Engineer: The target is the arsenical resistance operon trans-acting repressor ArsD, from Lactobacillaceae.

Target sequence: MRKVQVYEPALCCSTGVCGPSVDQNLITITLIYNKLKDNPDVEFERYNLKSNPRSFIENSKVLKAIHEKEDDDQLPITLVDGEIVKMGEYPTVKEFEKYTGVSLAKVSQ

Starting minibinder: GELSEEEAEPVKELAKVMIRQARRELRRRGVKRRERYRILREFLEEFKEENEDFGRIAMEVFEEEEEEEQ

In silico complex, binder last:
């Protein structure tokens, strides 16, 4: 069982104010989420700051990372098995394959 | 649920991050200050509808920061 958690900024929802590169990553992470949600070997959770603010205050590593540099954009933050592995960007498809051990090549055309 | 007093400070810090990141993104897109204010205020009203206590604190932080910038 591999646990992957992605803590996302408030404005990077499907209808939010996001840049073009962020929009592509939102499409990709949603496809990966949908593929992995039925996989018994992976637990993949997404938390949006607007929709899930309590989840943010309940994770001390995420709060510490966010608070550490107020001038920097630390979101999104990705954790694998409770440890931060990436900040400031969504993982690539290849990085998600590394985190989960699941082939995701068909998600990226 | 309602926030305890112990949770209020973490929520305040989180709200500061939320607002600063959103303001930074709007600036990067060329949105002028008056329009940024409107967009962020509407966004925080929606947040308050979804999460009353979090949204109330976030709106207070937003208004305080707008005063301090001027």
């Amino acid at each position: 069982m591999r646990k992957v958690q992605v803590y996302e900024p408030a404005l990077c929802c499907s209808t939010g104010v996001c840049g073009p590169s962020v929009d592509q990553n939102l499409i990709t992470i949603t496809l990966i989420y949908n593929k992995l949600k039925d996989n018994p070997d992976v637990e993949f959770e997404r938390y949006n700051l607007k929709s899930n603010p309590r989840s943010f205050i309940e994770n001390s590593k995420v709060l510490k990372a966010i608070h550490e540099k107020e001038d920097d954009d630390q979101l999104p933050i990705t954790l694998v098995d409770g440890e931060i592995v990436k900040m400031g960007e969504y993982p690539t498809v290849k990085e998600f394959e590394k985190y989960t051990g699941v082939s995701l090549a068909k998600v990226s055309q | 649920g309602e926030l305890s007093e112990e949770e209020a400070e973490p929520v305040k810090e989180l709200a500061k991050v939320m607002i600063r990141q959103a303001r930074r993104e709007l600036r990067r897109r060329g949105v002028k200050r008056r329009e940024r204010y409107r967009i962020l205020r509407e966004f925080l009203e929606e947040f308050k509808e979804e999460n009353e206590d979090f949204g109330r604190i976030a709106m207070e932080v937003f208004e305080e920061e707008e005063e301090e910038e001027q």

All structures and binding effects discussed here are computed predictions, not measurements.

What does R29Y/E46G/F47L/F54L do to the binder?

Analyst: Binder R29 hydrogen-bonds to the backbone of target V17 and C18, E46 pairs with target K50, and both phenylalanines touch target P53. Predicted affinity falls sharply. No reliable binding arrangement emerges, so contacts cannot identify which mutation is responsible.

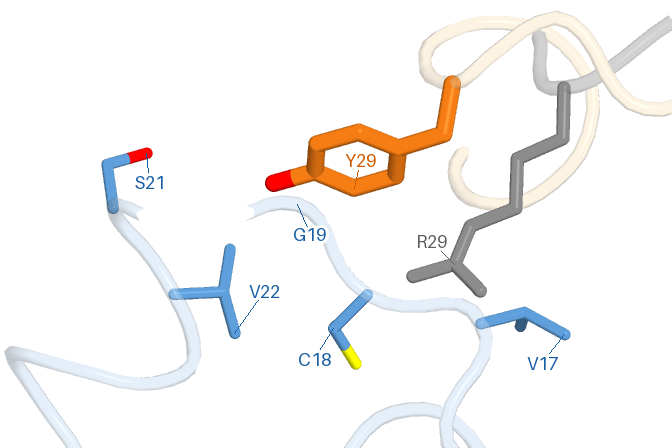
R29Y near target V17 and C18, with the old side chain gray, the new one orange and target residues blue. The close-ups each come from a single predicted structure, whose polar contacts are dashed; the description keeps to bonds found in a majority of the models.

Engineer: What about V11A/E13F on the starting design?

Analyst: V11 rests against target I57, and E13 hydrogen-bonds to target H67. The modelled interaction gets stronger, making this the reference for what follows. A11 only grazes I57, while F13 lies against target I66 and H67. The ring may cover that helix better, though neither mutation is tested alone.

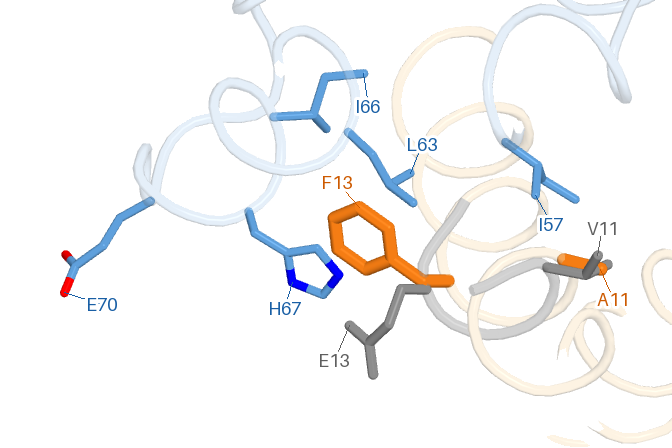
V11A and E13F beside target I57, I66 and H67.

Engineer: And adding Q21N/F54G?

Analyst: Q21 hydrogen-bonds to the backbone of target D72, and F54 covers target P53 and I57. This design underperforms badly in silico. The shorter N21 loses that bond and G54 makes no lasting contact, so lost reach and lost packing may both matter.

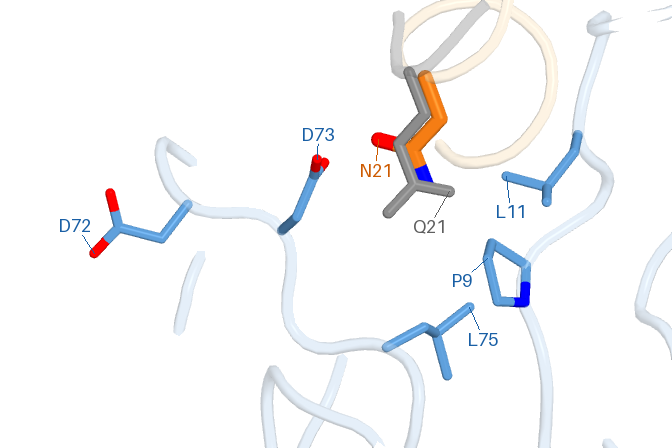
Q21N near target D72, D73 and L75.

Engineer: How does F54L fare alone?

Analyst: It replaces that same ring over target P53 and I57, and predicted affinity falls. Leucine still touches both, but probably fills the space less well.

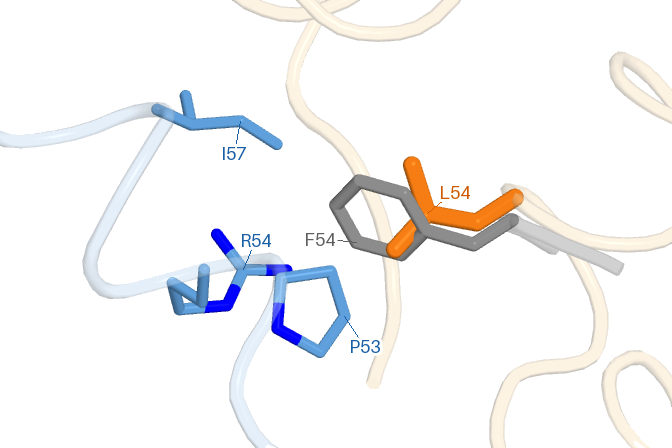
F54L beside target P53, R54 and I57.

Engineer: What happens with L14Q/E25R/R29W/F43L?

Analyst: L14 sits among target L49, F56 and L63. E25 touches target L11, R29 binds the target backbone, and F43 meets target T15, V17 and K50. The set is predicted to impair binding severely, and no dependable pose remains. Polar glutamine in a hydrophobic patch is one plausible cause among several.

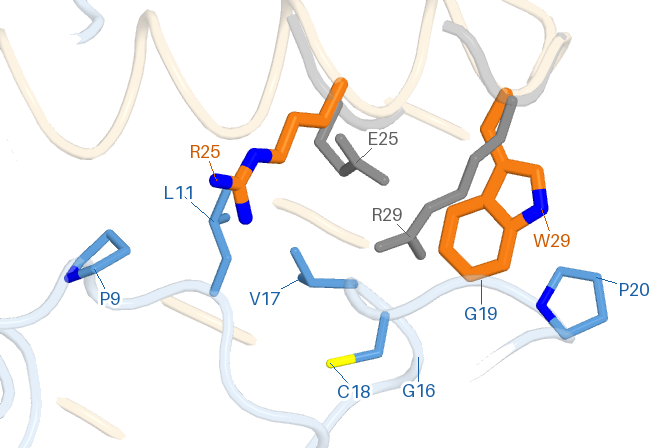
R29W and E25R laid onto the earlier design's pose, near target L11, V17 and C18.

Engineer: And P10K?

Analyst: P10, in the binder's first helix, touches target I57. The mutant outperforms the reference in silico and replaces it. K10 reaches target L63 as well as I57, so its long aliphatic stem probably adds packing. Removing proline may also steady the helix.

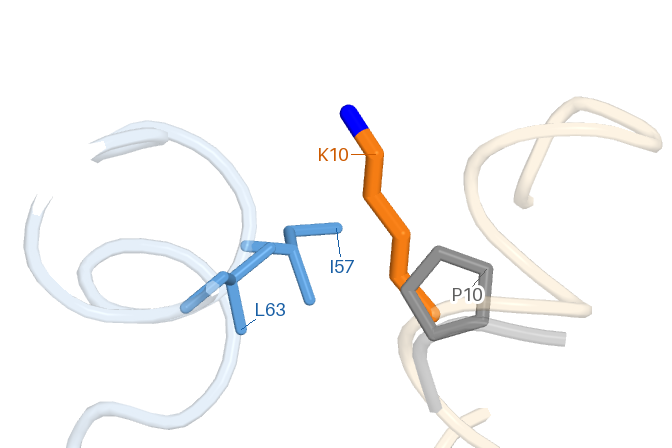
P10K beside target I57 and L63.

Engineer: With K10 kept, what does K16R/F43N do?

Analyst: K16 has no stable target contact, while F43 lies against target T15, V17 and K50. The modelled interaction gets weaker. R16 stays clear of the target and N43 keeps only T15, which suggests that the ring's packing goes unreplaced here.

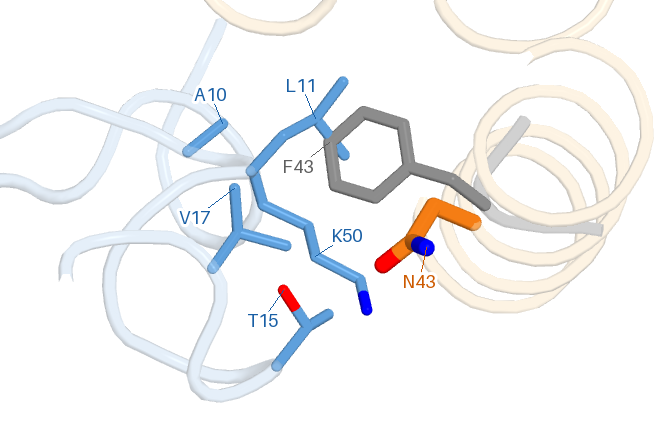
F43N near target T15, V17 and K50.

Engineer: What about F43N/F54E?

Analyst: This removes the same ring, plus the one on target P53, R54 and I57. Predicted affinity drops. N43 hydrogen-bonds to target K50, and E54 forms a salt bridge with R54 but leaves I57. Binder E7 and E50 lose their own bridges, so the new polar contacts may merely displace old ones while sacrificing packing.

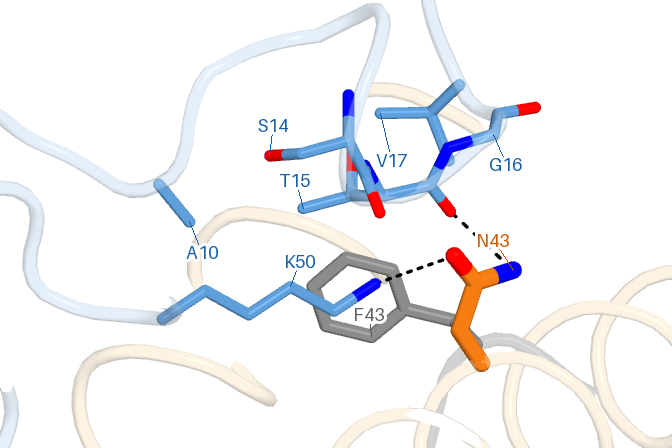
F43N with target S14, T15 and K50.

Engineer: How does L3E/F13L/E25R/N51S compare?

Analyst: L3 grazes target R54 and I57, F13 covers target I66 and H67, E25 touches target L11, and N51 hydrogen-bonds to the backbone of target K50. The modelled interaction gets much weaker. R25 gains a salt bridge with target D73, but L13 loses I66, S51 loses the backbone bond, and E3 has no lasting contact. Those losses may outweigh the gain.

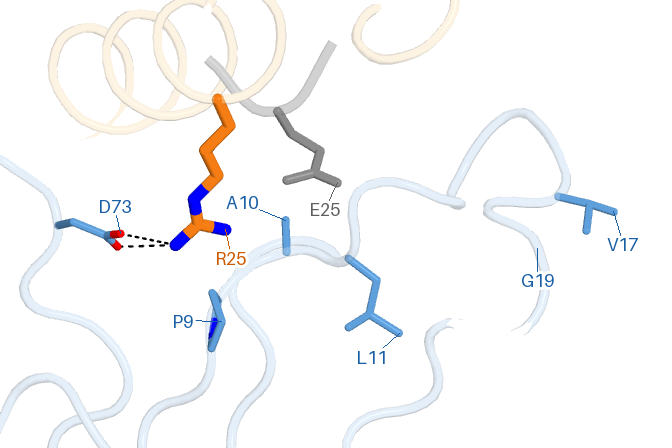
E25R near target L11 and D73.

Engineer: And F47Y/F54Y?

Analyst: F47 rests on target K50 and P53, and F54 on target P53, R54 and I57. Predicted affinity is about unchanged, so the reference stays. Both tyrosines keep those contacts, suggesting that the hydroxyls fit but add little.

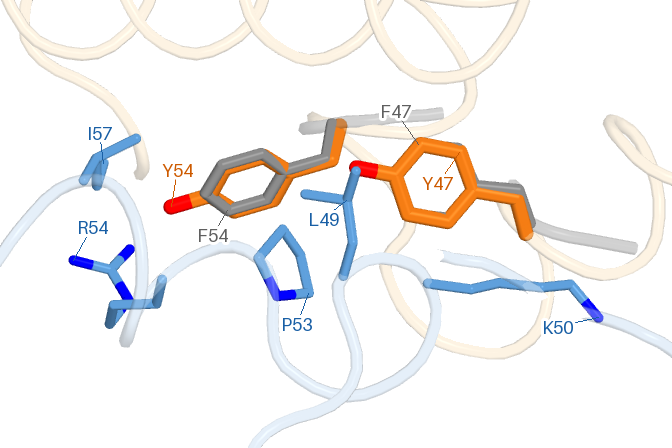
F47Y and F54Y beside target K50, P53, R54 and I57.

Engineer: What comes of K10I/F13I/F43E/N51F?

Analyst: K10 touches target I57 and L63, F13 covers target I66 and H67, and F43 and N51 both engage target K50. In silico, this underperforms by a wide margin. I10 keeps its partners, but I13 loses I66 and F51 loses the backbone bond. E43 pairs with K50 while leaving target T15 and V17. The damage may be shared among them.

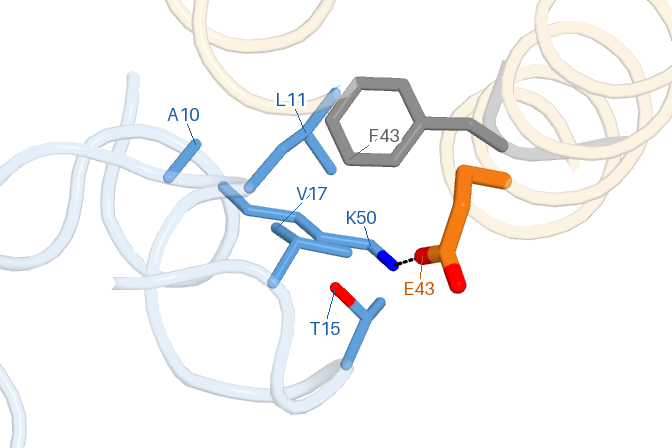
F43E near target L11, T15, V17 and K50.

Engineer: What about E7V/F47D?

Analyst: E7 forms a salt bridge with target R54 and touches target I57, while F47 lies on target K50 and P53. The modelled interaction holds roughly steady, and the reference is retained. V7 keeps only I57, and D47 has no stable contact. New backbone hydrogen bonds nearby may compensate, but the contacts don't fully explain this tolerance.

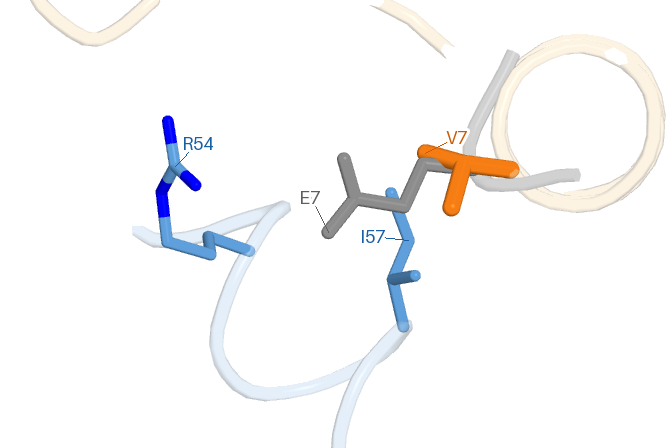
E7V beside target R54 and I57.

Engineer: What does A22F do alone?

Analyst: A22 only brushes target L11 and V17. Predicted affinity stays level, so the mutation is not kept. F22 settles against L11, apparently too little to matter by itself.

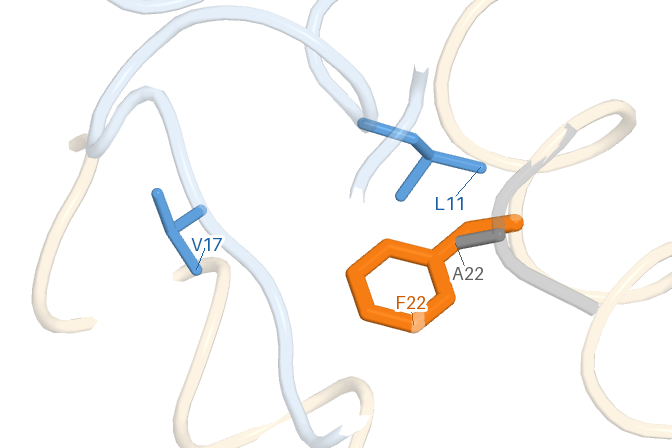
A22F near target L11 and V17.

Engineer: And K16R alone?

Analyst: K16 has no lasting partner on the target. The design ties with the reference in silico and is set aside. Arginine finds no partner either, which points to F43N as the likely cost in K16R/F43N.

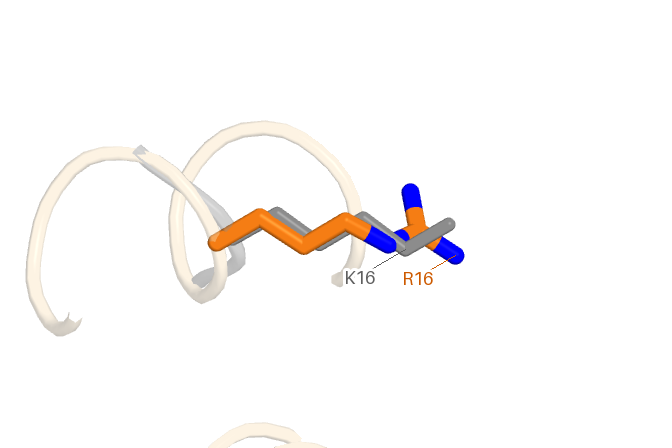
K16R, with no target residue close enough to draw.

Engineer: How about E25Q?

Analyst: E25 leans on target L11. Binding is predicted to be much the same, leaving the reference in place. Q25 keeps that contact, so the charge seems unimportant here.

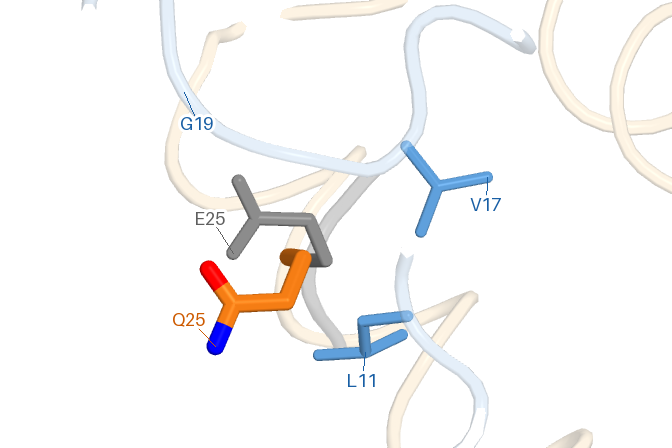
E25Q near target L11, V17 and G19.

Engineer: What happens with A22F/E25Q/L40I/F43N?

Analyst: A22 and E25 lie by target L11, L40 has no stable contact, and F43 meets target T15, V17 and K50. Predicted affinity rises, and this becomes the reference. F22 now contacts target A10, L11 and C12, while Q25 hydrogen-bonds to the backbone of A10 and C12. N43 touches C12 and hydrogen-bonds to target K50 and the backbone of target C13. I40 only grazes C12.

A22F and E25Q are neutral alone, and the earlier F43N designs underperform, so the mutations appear to cooperate. Perhaps removing the ring at 43 lets the target loop settle against F22 and offer its backbone to the amides. L40I is never isolated, so its share is unknown.

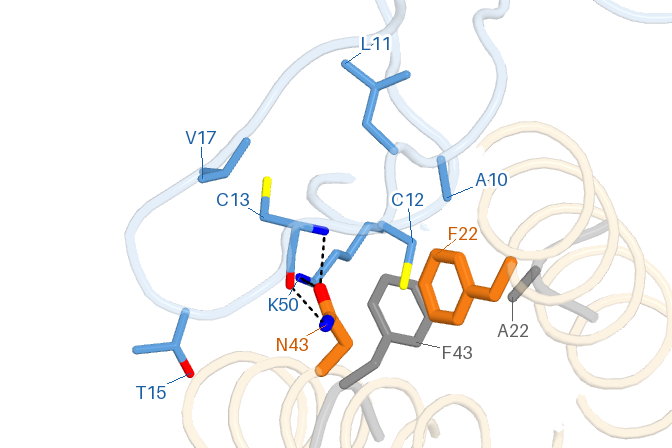
F43N and A22F with target A10, L11, C12, C13 and K50.

Engineer: From there, what does N43G do?

Analyst: It removes the side chain holding target C12, C13 and K50, and is predicted to impair binding. G43 just brushes K50. The lost hydrogen bonds probably matter, and glycine may also loosen the binder's second helix.

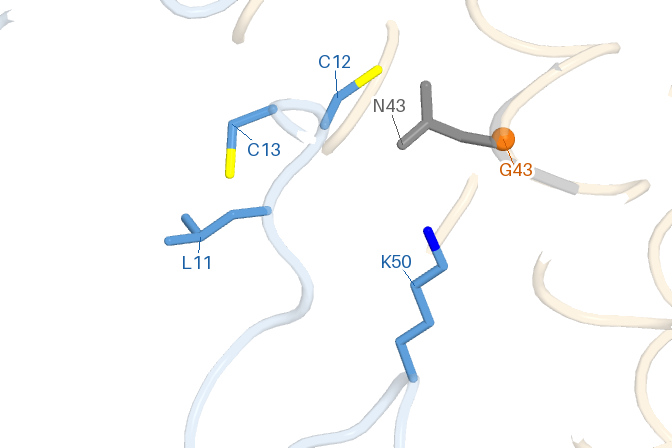
N43G near target C12, C13 and K50.

Engineer: Which design comes out best overall?

Analyst: The one carrying P10K/V11A/E13F/A22F/E25Q/L40I/F43N. It far outperforms the start in silico, with a confidently predicted interface.

Final sequence: GELSEEEAEKAKFLAKVMIRQFRRQLRRRGVKRRERYRIIRENLEEFKEENEDFGRIAMEVFEEEEEEEQ

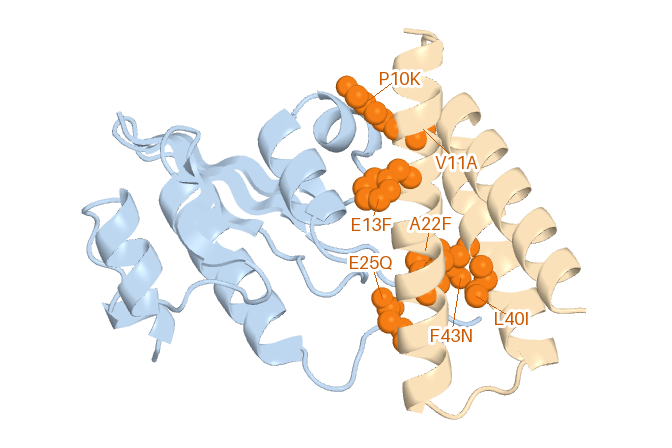
The whole final complex, with the target pale blue, the binder pale orange and side chains that differ from the start as orange spheres.

Engineer: So what does this target want from a binder?

Analyst: The predictions favor hydrophobic cover on and around the target's helices: binder F13 on I66 and H67, L14 among L49, F56 and L63, the stem of K10 along I57 and L63, and an aromatic ring at 54 over P53 and I57.

At the target loop from A10 to C13, they favor binder F22 combined with the amides Q21, Q25 and N43, which hydrogen-bond to its backbone. Binder N51 does the same at target K50. Binder positions 7, 16 and 47 look more forgiving.

They disfavor leucine at 54, glycine at 43, and asparagine at 43 without its accompanying mutations. Designs that shorten Q21, make position 14 polar, or replace F13 or N51 also fare poorly, though always alongside other changes. New salt bridges do not rescue the designs that give up aromatic packing at 13, 43 or 54.